Mutational analysis of a minibinder against a molybdopterin synthase sulfur carrier subunit

A phenylalanine on a β-strand marked the binding site on the target, the molybdopterin synthase sulfur carrier subunit from a Rhodospirillaceae bacterium. The 91-residue starting binder laid its second helix across this ring and paired its third strand with a nearby target strand. All structures and binding effects described here were computed, not measured.

Target sequence: MIKPKVRVVLANSLSRQYTGGKTDFEIEATRVRDILKALQGMFPGIREHLEEETAVSIDGMIYDDAYLQEVTASAEVFFIPKLDAG

Starting binder: NAVAAYKRRLREEKGIEILEFRPERSPDMVTYIVRARTPDGEEFTNGVPLPPPPNSEPAQARQAIKALSLAAQVILIRAERLRERRAAAAQ

Co-folded model of the target and the binder:
Amino acid sequence: MIKPKVRVVLANSLSRQYTGGKTDFEIEATRVRDILKALQGMFPGIREHLEEETAVSIDGMIYDDAYLQEVTASAEVFFIPKLDAG
Amino acid sequence: NAVAAYKRRLREEKGIEILEFRPERSPDMVTYIVRARTPDGEEFTNGVPLPPPPNSEPAQARQAIKALSLAAQVILIRAERLRERRAAAAQ
Repeated sequence: MIKPKVRVVLANSLSRQYTGGKTDFEIEATRVRDILKALQGMFPGIREHLEEETAVSIDGMIYDDAYLQEVTASAEVFFIPKLDAG
Repeated sequence: NAVAAYKRRLREEKGIEILEFRPERSPDMVTYIVRARTPDGEEFTNGVPLPPPPNSEPAQARQAIKALSLAAQVILIRAERLRERRAAAAQ
């Protein structure tokens, strides 16, 4: 089965730290773990930060621990900091 | 109380007005339903499923604030992206 493409958006703090400012990605995935693997391949070091310090929004549902969550075709997936430090 | 104070901070500091905040409880999970309006007048609804907090007022308040904080971050991103799409379309 061909994996659907999902739109992935990183919060600005993540993009500044890891991707050189790029916030939007289109990634073939059926689960959040697929997104993590793809991003790690592009930006070494990002996976551990995403797994430990971010929450994930999938079409309006925001998961504090999203590793195994499924994503659907054309889903919009946001990675945001877990803690609102201020 | 702390939750009310946090909602006030969201309005004053971020321009986010919380229109509805409701916990939906089950044995394994509390899903917080957050409906809010952004400064540009758009409304968004988000769900935040979290493990049930301990049965104490401080723990319940802390988790409610966590849910509001996460929802607000997503709402601000969605509002900014919508604003950018509208500005591009106006060209």

Each design was made by mutating the reference, meaning the best binder so far, initially the starting sequence. Residues belong to the binder unless assigned to the target.

1. L50K, Q73Y and R81N were combined. Leu50 had touched target Asp64, Gln73 had contacted target Ile80 and Pro81, and Arg81 had rested on target Phe78 while forming salt bridges with target Asp24 and Glu76. As a result of these mutations, predicted affinity decreased. Lys50 took over Lys66's salt bridge to target Asp64, Tyr73 lost the hydrogen bond to the target Pro81 backbone, and Asn81 kept only the ring contact. The lost polar interactions probably outweighed the gains.

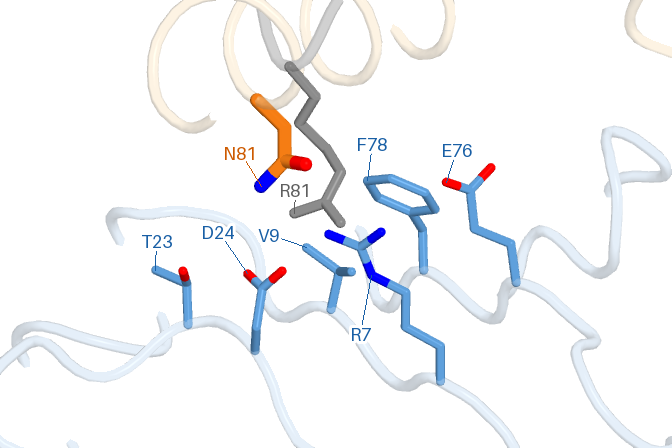
R81N (old side chain gray, new orange) with target residues in blue, including Arg7, Asp24, Glu76 and Phe78. In every panel, a dashed line is a polar contact in that particular model; only those that persist from model to model count as bonds in the text.

2. L50V and K66R altered residues contacting target Asp64, while R78K altered a helix residue lying against target Phe78. For binding to the target, the set was predicted to be detrimental. Lys78 still met the ring, but neither Val50 nor Arg66 held target Asp64, suggesting that conserving charge or hydrophobicity was insufficient without the appropriate geometry.

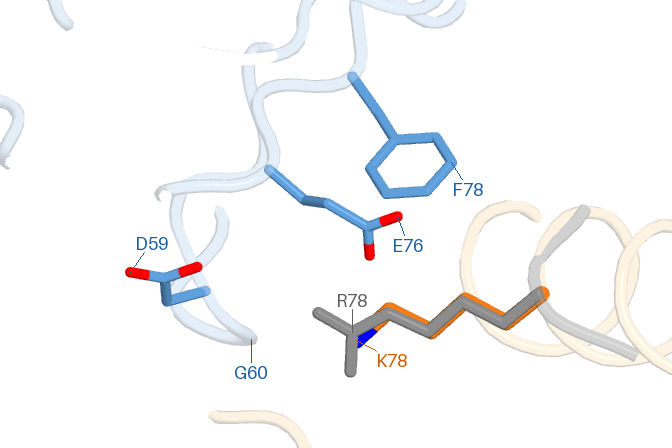
R78K beside target Asp59, Gly60, Glu76 and Phe78.

3. P49E, L70Q and I77V changed nonpolar residues: Pro49 had touched target Met61 and Tyr63, Leu70 target Ile62 and Lys82, and Ile77 target Phe78. With these mutations engineered in, the binder was modelled as a far looser partner. No reliable bound arrangement emerged. Placing polar groups against a largely hydrophobic surface was a plausible cause, but no single mutation could be blamed.

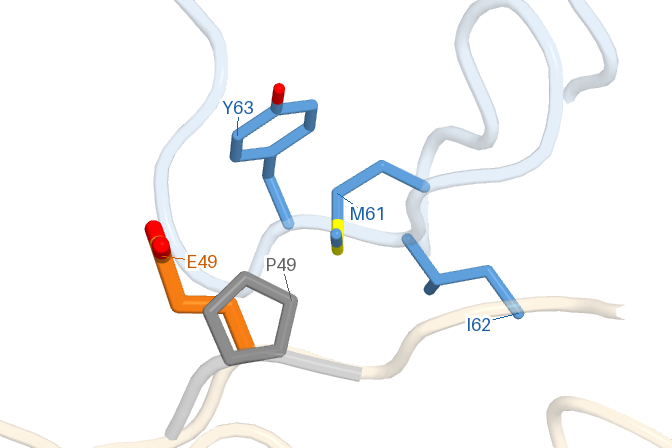
P49E with target Met61, Ile62 and Tyr63.

4. Y6N, V48I and R81Y replaced the tyrosine hydrogen-bonded to target Asp84, the valine on target Ile62 and the arginine paired with target Asp24 and Glu76. Computed affinity fell as a result. Asn6 made no lasting contact, whereas Ile48 retained its packing. Tyr81 touched target Val9 and Phe78 and hydrogen-bonded to target Asp24. A neutral ring apparently substituted poorly for the charge, even though Arg78 now paired with target Glu76.

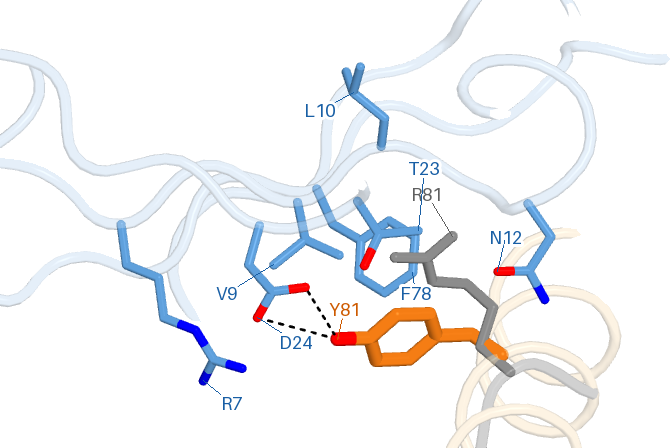
R81Y, with the old binder superposed on the new pose, near target Arg7, Val9, Asp24 and Phe78.

5. V48F and P49I enlarged the strand residues facing target Met61, Ile62 and Tyr63, and I77A shortened a side chain on target Phe78. The combination was predicted to be strongly detrimental to binding. The binder could not be placed with confidence, so crowding at the strand and lost cover over the ring remained conjectures.

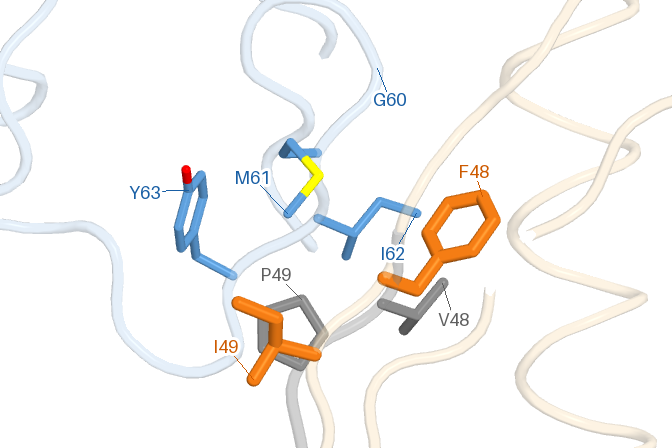
P49I and V48F opposite target Gly60 to Tyr63.

6. N1S and D28T changed loop residues without steady target contacts, and S69D replaced a serine hydrogen-bonded to target Asp84. The target was expected to find this binder an essentially unchanged partner. Asp69 lay against target Leu83 instead, and Tyr6 also lost its bond to target Asp84, which suggested that these hydrogen bonds contributed little.

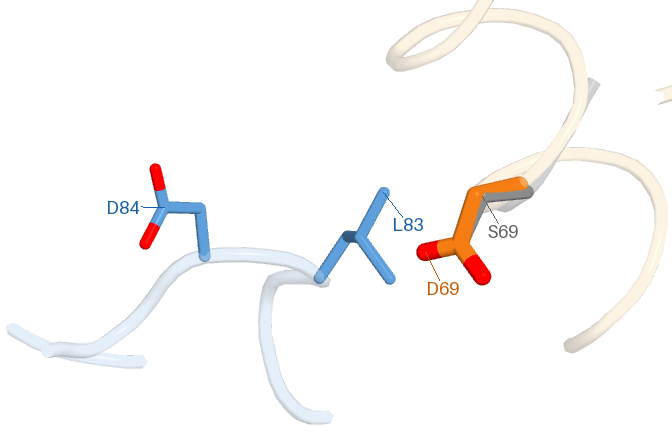
S69D near target Leu83 and Asp84.

7. S69R alone placed a positive charge where serine had bonded to target Asp84. Following this mutation, predicted affinity held about level. Arg69 also settled against target Leu83, and the Tyr6 bond again disappeared. Tolerance of either charge implied a permissive position at the interface rim.

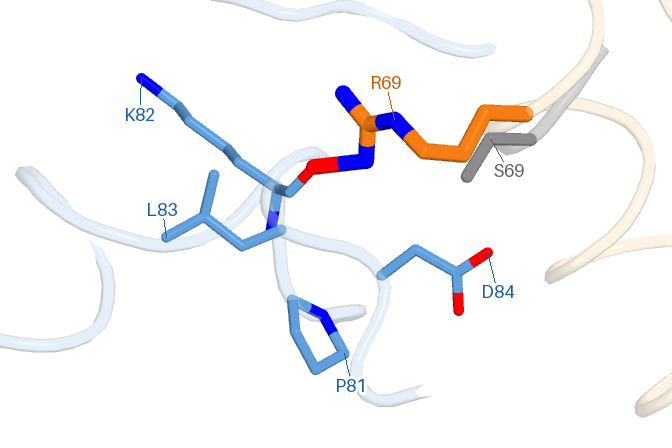
R69 replacing serine (S69R) alongside target Pro81 to Asp84.

8. G47K, K66S and L70I were introduced together. Gly47 had made backbone hydrogen bonds with target Gly60 and Ile62, Lys66 had paired with target Asp64, and Leu70 had touched target Ile62 and Lys82. For modelled binding, the set was highly detrimental. No dependable complex was obtained, so contacts could not explain the loss, although removing a salt bridge and adding a β-branched residue to the helix may have contributed.

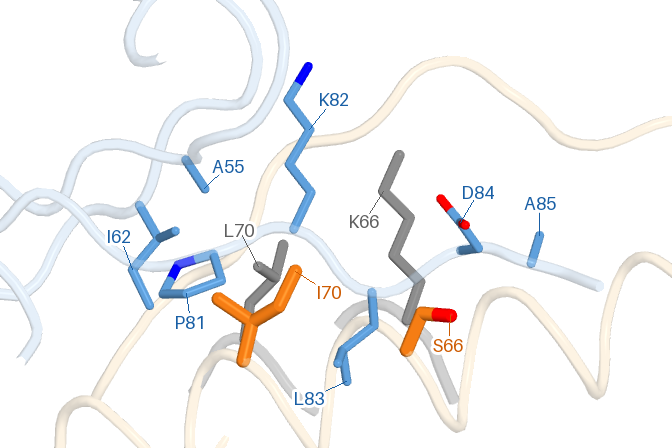
L70I and K66S with target residues including Ala55, Ile62 and Lys82.

9. Y6L, Q73E and V74Q replaced the residues hydrogen-bonded to target Asp84 and Pro81 and the valine nestled among target Ser57, Ile62, Phe78 and Ile80. So modified, the binder was predicted to be about as tight a partner as the reference. Leu6 lost contact, Glu73 touched target Pro81 and Leu83, and Arg81 released target Glu76. Gln74 kept the hydrophobic contacts and hydrogen-bonded to target Ser57, perhaps offsetting the cost of burying an amide.

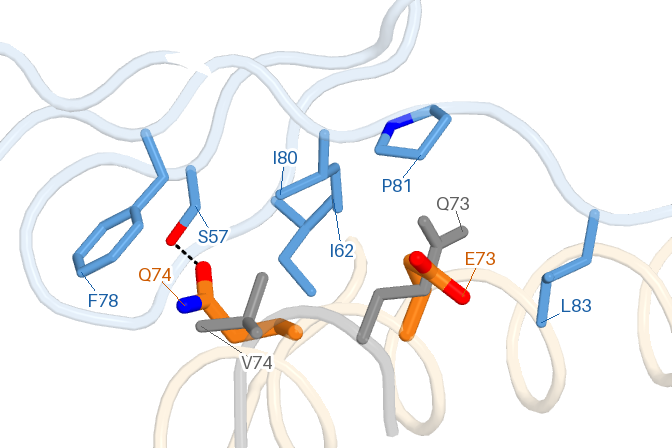
V74Q and Q73E among target Ser57, Ile62, Phe78, Ile80, Pro81 and Leu83.

10. T45Q, N46Y and R78Y were combined. Thr45 had grazed target Gly60, Asn46 had bonded to that glycine's backbone and touched target Ile62, and Arg78 had leaned on target Phe78. Computed affinity remained about the same. The tyrosines packed against the same partners as their predecessors, so packing seemed to suffice there. Arg81 again lost target Glu76 without evident cost.

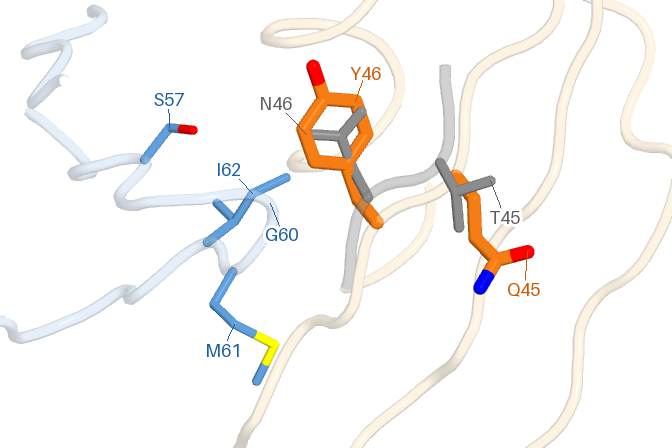
N46Y and T45Q near target Ser57, Gly60, Met61 and Ile62.

11. L70M and V74L altered helix residues around target Ile62, and R81G removed the side chain that had reached target Asp24, Glu76 and Phe78. The predicted effect on binding was detrimental. Met70 and Leu74 still touched target Ile62, but Gly81 made no steady contact and Asn46 lost its interactions. A new hydrogen bond from Glu80 to target Asn12 apparently did not compensate, and glycine may also have weakened the helix.

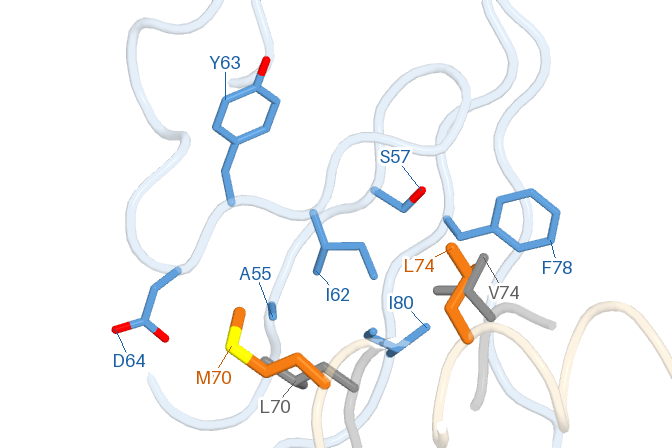
V74L and L70M against target residues including Ser57, Ile62, Asp64, Phe78 and Ile80.

12. P49M alone replaced the strand proline resting on target Met61 and Tyr63. With this mutation, the binder was predicted to be a tighter partner, and it became the reference. Met49 kept that packing and added a backbone hydrogen bond with target Ile62, while Thr31 reached target Met61. Proline lacks an amide hydrogen, so its replacement probably allowed the strand pairing to extend.

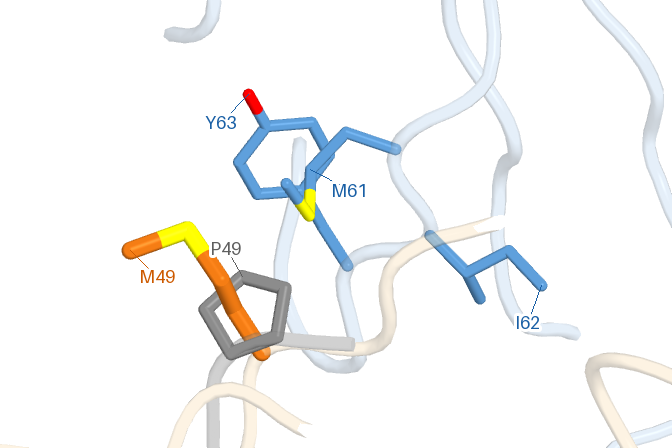
P49M facing target Met61, Ile62 and Tyr63.

13. T45K, V48A and R81I changed the threonine skimming target Gly60, the valine on target Ile62 and the arginine bridging target Asp24 and Glu76. In consequence, predicted affinity declined. Lys45 made no stable contact, Ala48 still met target Ile62, and Ile81 lay against target Arg7 and Phe78. Lys66 also lost target Asp64. Missing salt bridges were the likely cost, consistent with the earlier designs lacking Arg81.

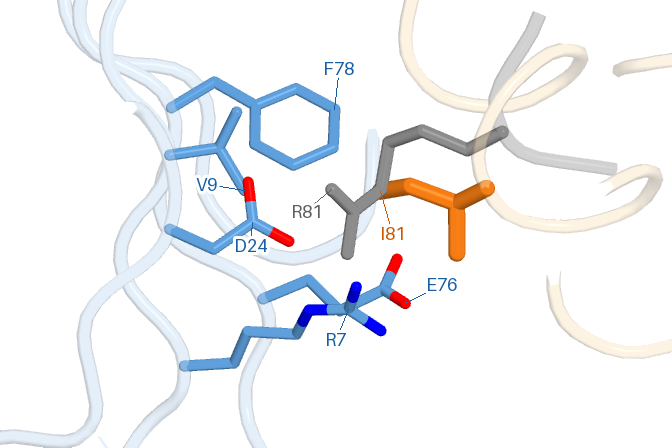
R81I with target Arg7, Val9, Asp24, Glu76 and Phe78.

14. G47R and M49P changed residues whose backbones paired with the target strand, and L82A changed one outside the interface. For computed binding, this combination was detrimental. Arg47 preserved its backbone bonds and touched target Met61, but Pro49 lost the bond to target Ile62. Reversal of the gain in design 12 was the simplest explanation.

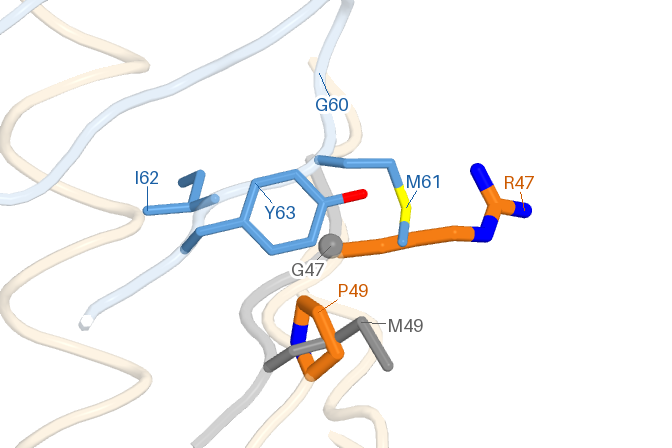
M49P and G47R along target Gly60 to Tyr63.

15. M49V, S56T and R78Q were made together. Met49 had contacted target Met61, Ile62 and Tyr63, Ser56 had no steady partner, and Arg78 had touched target Phe78. The target was expected to find this design a tighter partner, and it became the reference. Val49 kept the backbone bond and target Tyr63 contact but left target Met61, Gln78 stayed on the ring, and Asn46 lost its bond to target Gly60. Valine's strand preference may have helped, although its effect was not isolated, and the similarly branched isoleucine had fared poorly alongside other mutations in design 5.

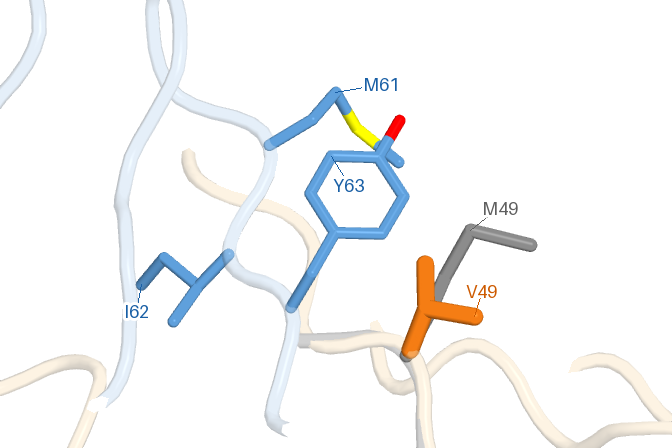
M49V beside target Met61, Ile62 and Tyr63.

16. S26G removed a first-strand side chain that had no lasting contact with the target. Predicted affinity held roughly steady, and the mutation was not retained. Gly26 likewise made no contact, as might be expected so far from the site.

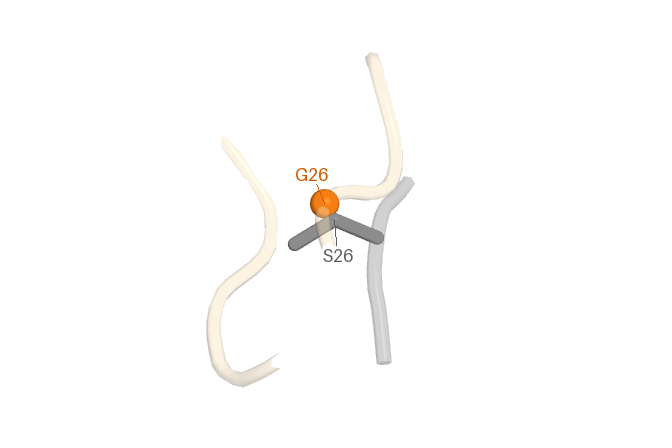
S26G, with no target residue near enough to be drawn.

17. N1S, A4L and Y32W changed the amino terminus, first helix and second strand, at positions without steady target contacts. For binding to the target, the set was predicted to be beneficial, and it became the reference. None of the new residues engaged the target, so contacts did not explain the gain. An effect on the binder's own fold was possible.

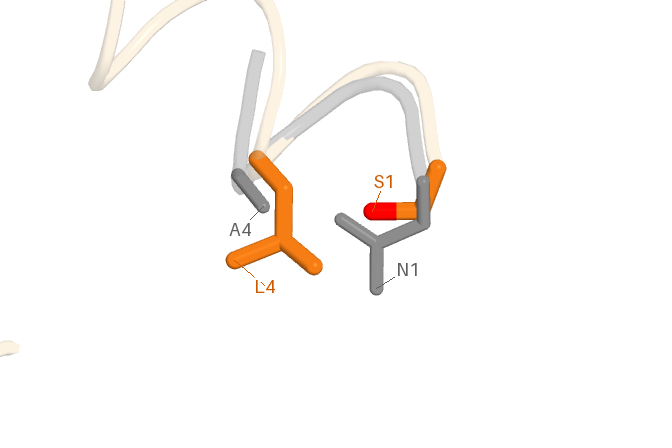
N1S and A4L, with no target residue close enough to show.

Design 17 was the best overall, with a confidently modelled interface and far better predicted binding than the starting binder. It carried N1S, A4L, Y32W, P49V, S56T and R78Q.

Final binder: SAVLAYKRRLREEKGIEILEFRPERSPDMVTWIVRARTPDGEEFTNGVVLPPPPNTEPAQARQAIKALSLAAQVILIQAERLRERRAAAAQ

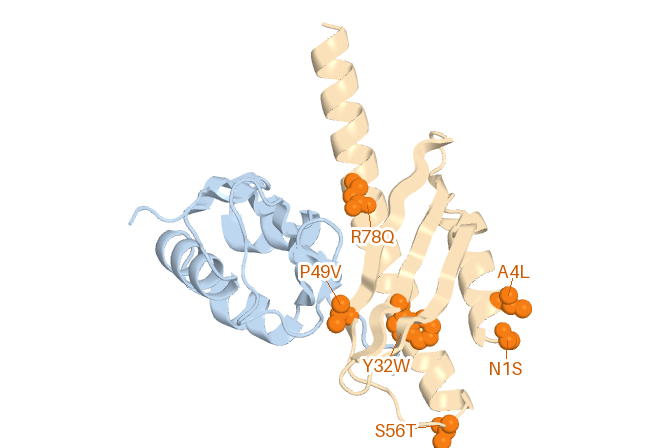
The final complex, with the target pale blue, the binder pale orange and side chains differing from the start as orange spheres.

The predictions favored a binder that paired with target Gly60 to Ile62 through the backbones of positions 47 and 49. Position 49 did best with a nonpolar residue able to donate a backbone hydrogen bond, valine or methionine, and proline was disfavored. On the helix, the favored designs kept Leu70, Val74 and Ile77 over the hydrophobic patch of target Ile62, Phe78 and Ile80, assisted by Val48 from the strand, although glutamine was tolerated at 74. They also kept positive charges at the margins, with Lys66 facing target Asp64 and Arg81 facing target Asp24 and Glu76. Every design replacing Arg81 fared worse, always with other mutations present, and its link to target Glu76 appeared dispensable. Positions 46, 69 and 78 accepted varied side chains. The predictions argued most strongly against combinations that altered the pairing strand together with Leu70 or Ile77.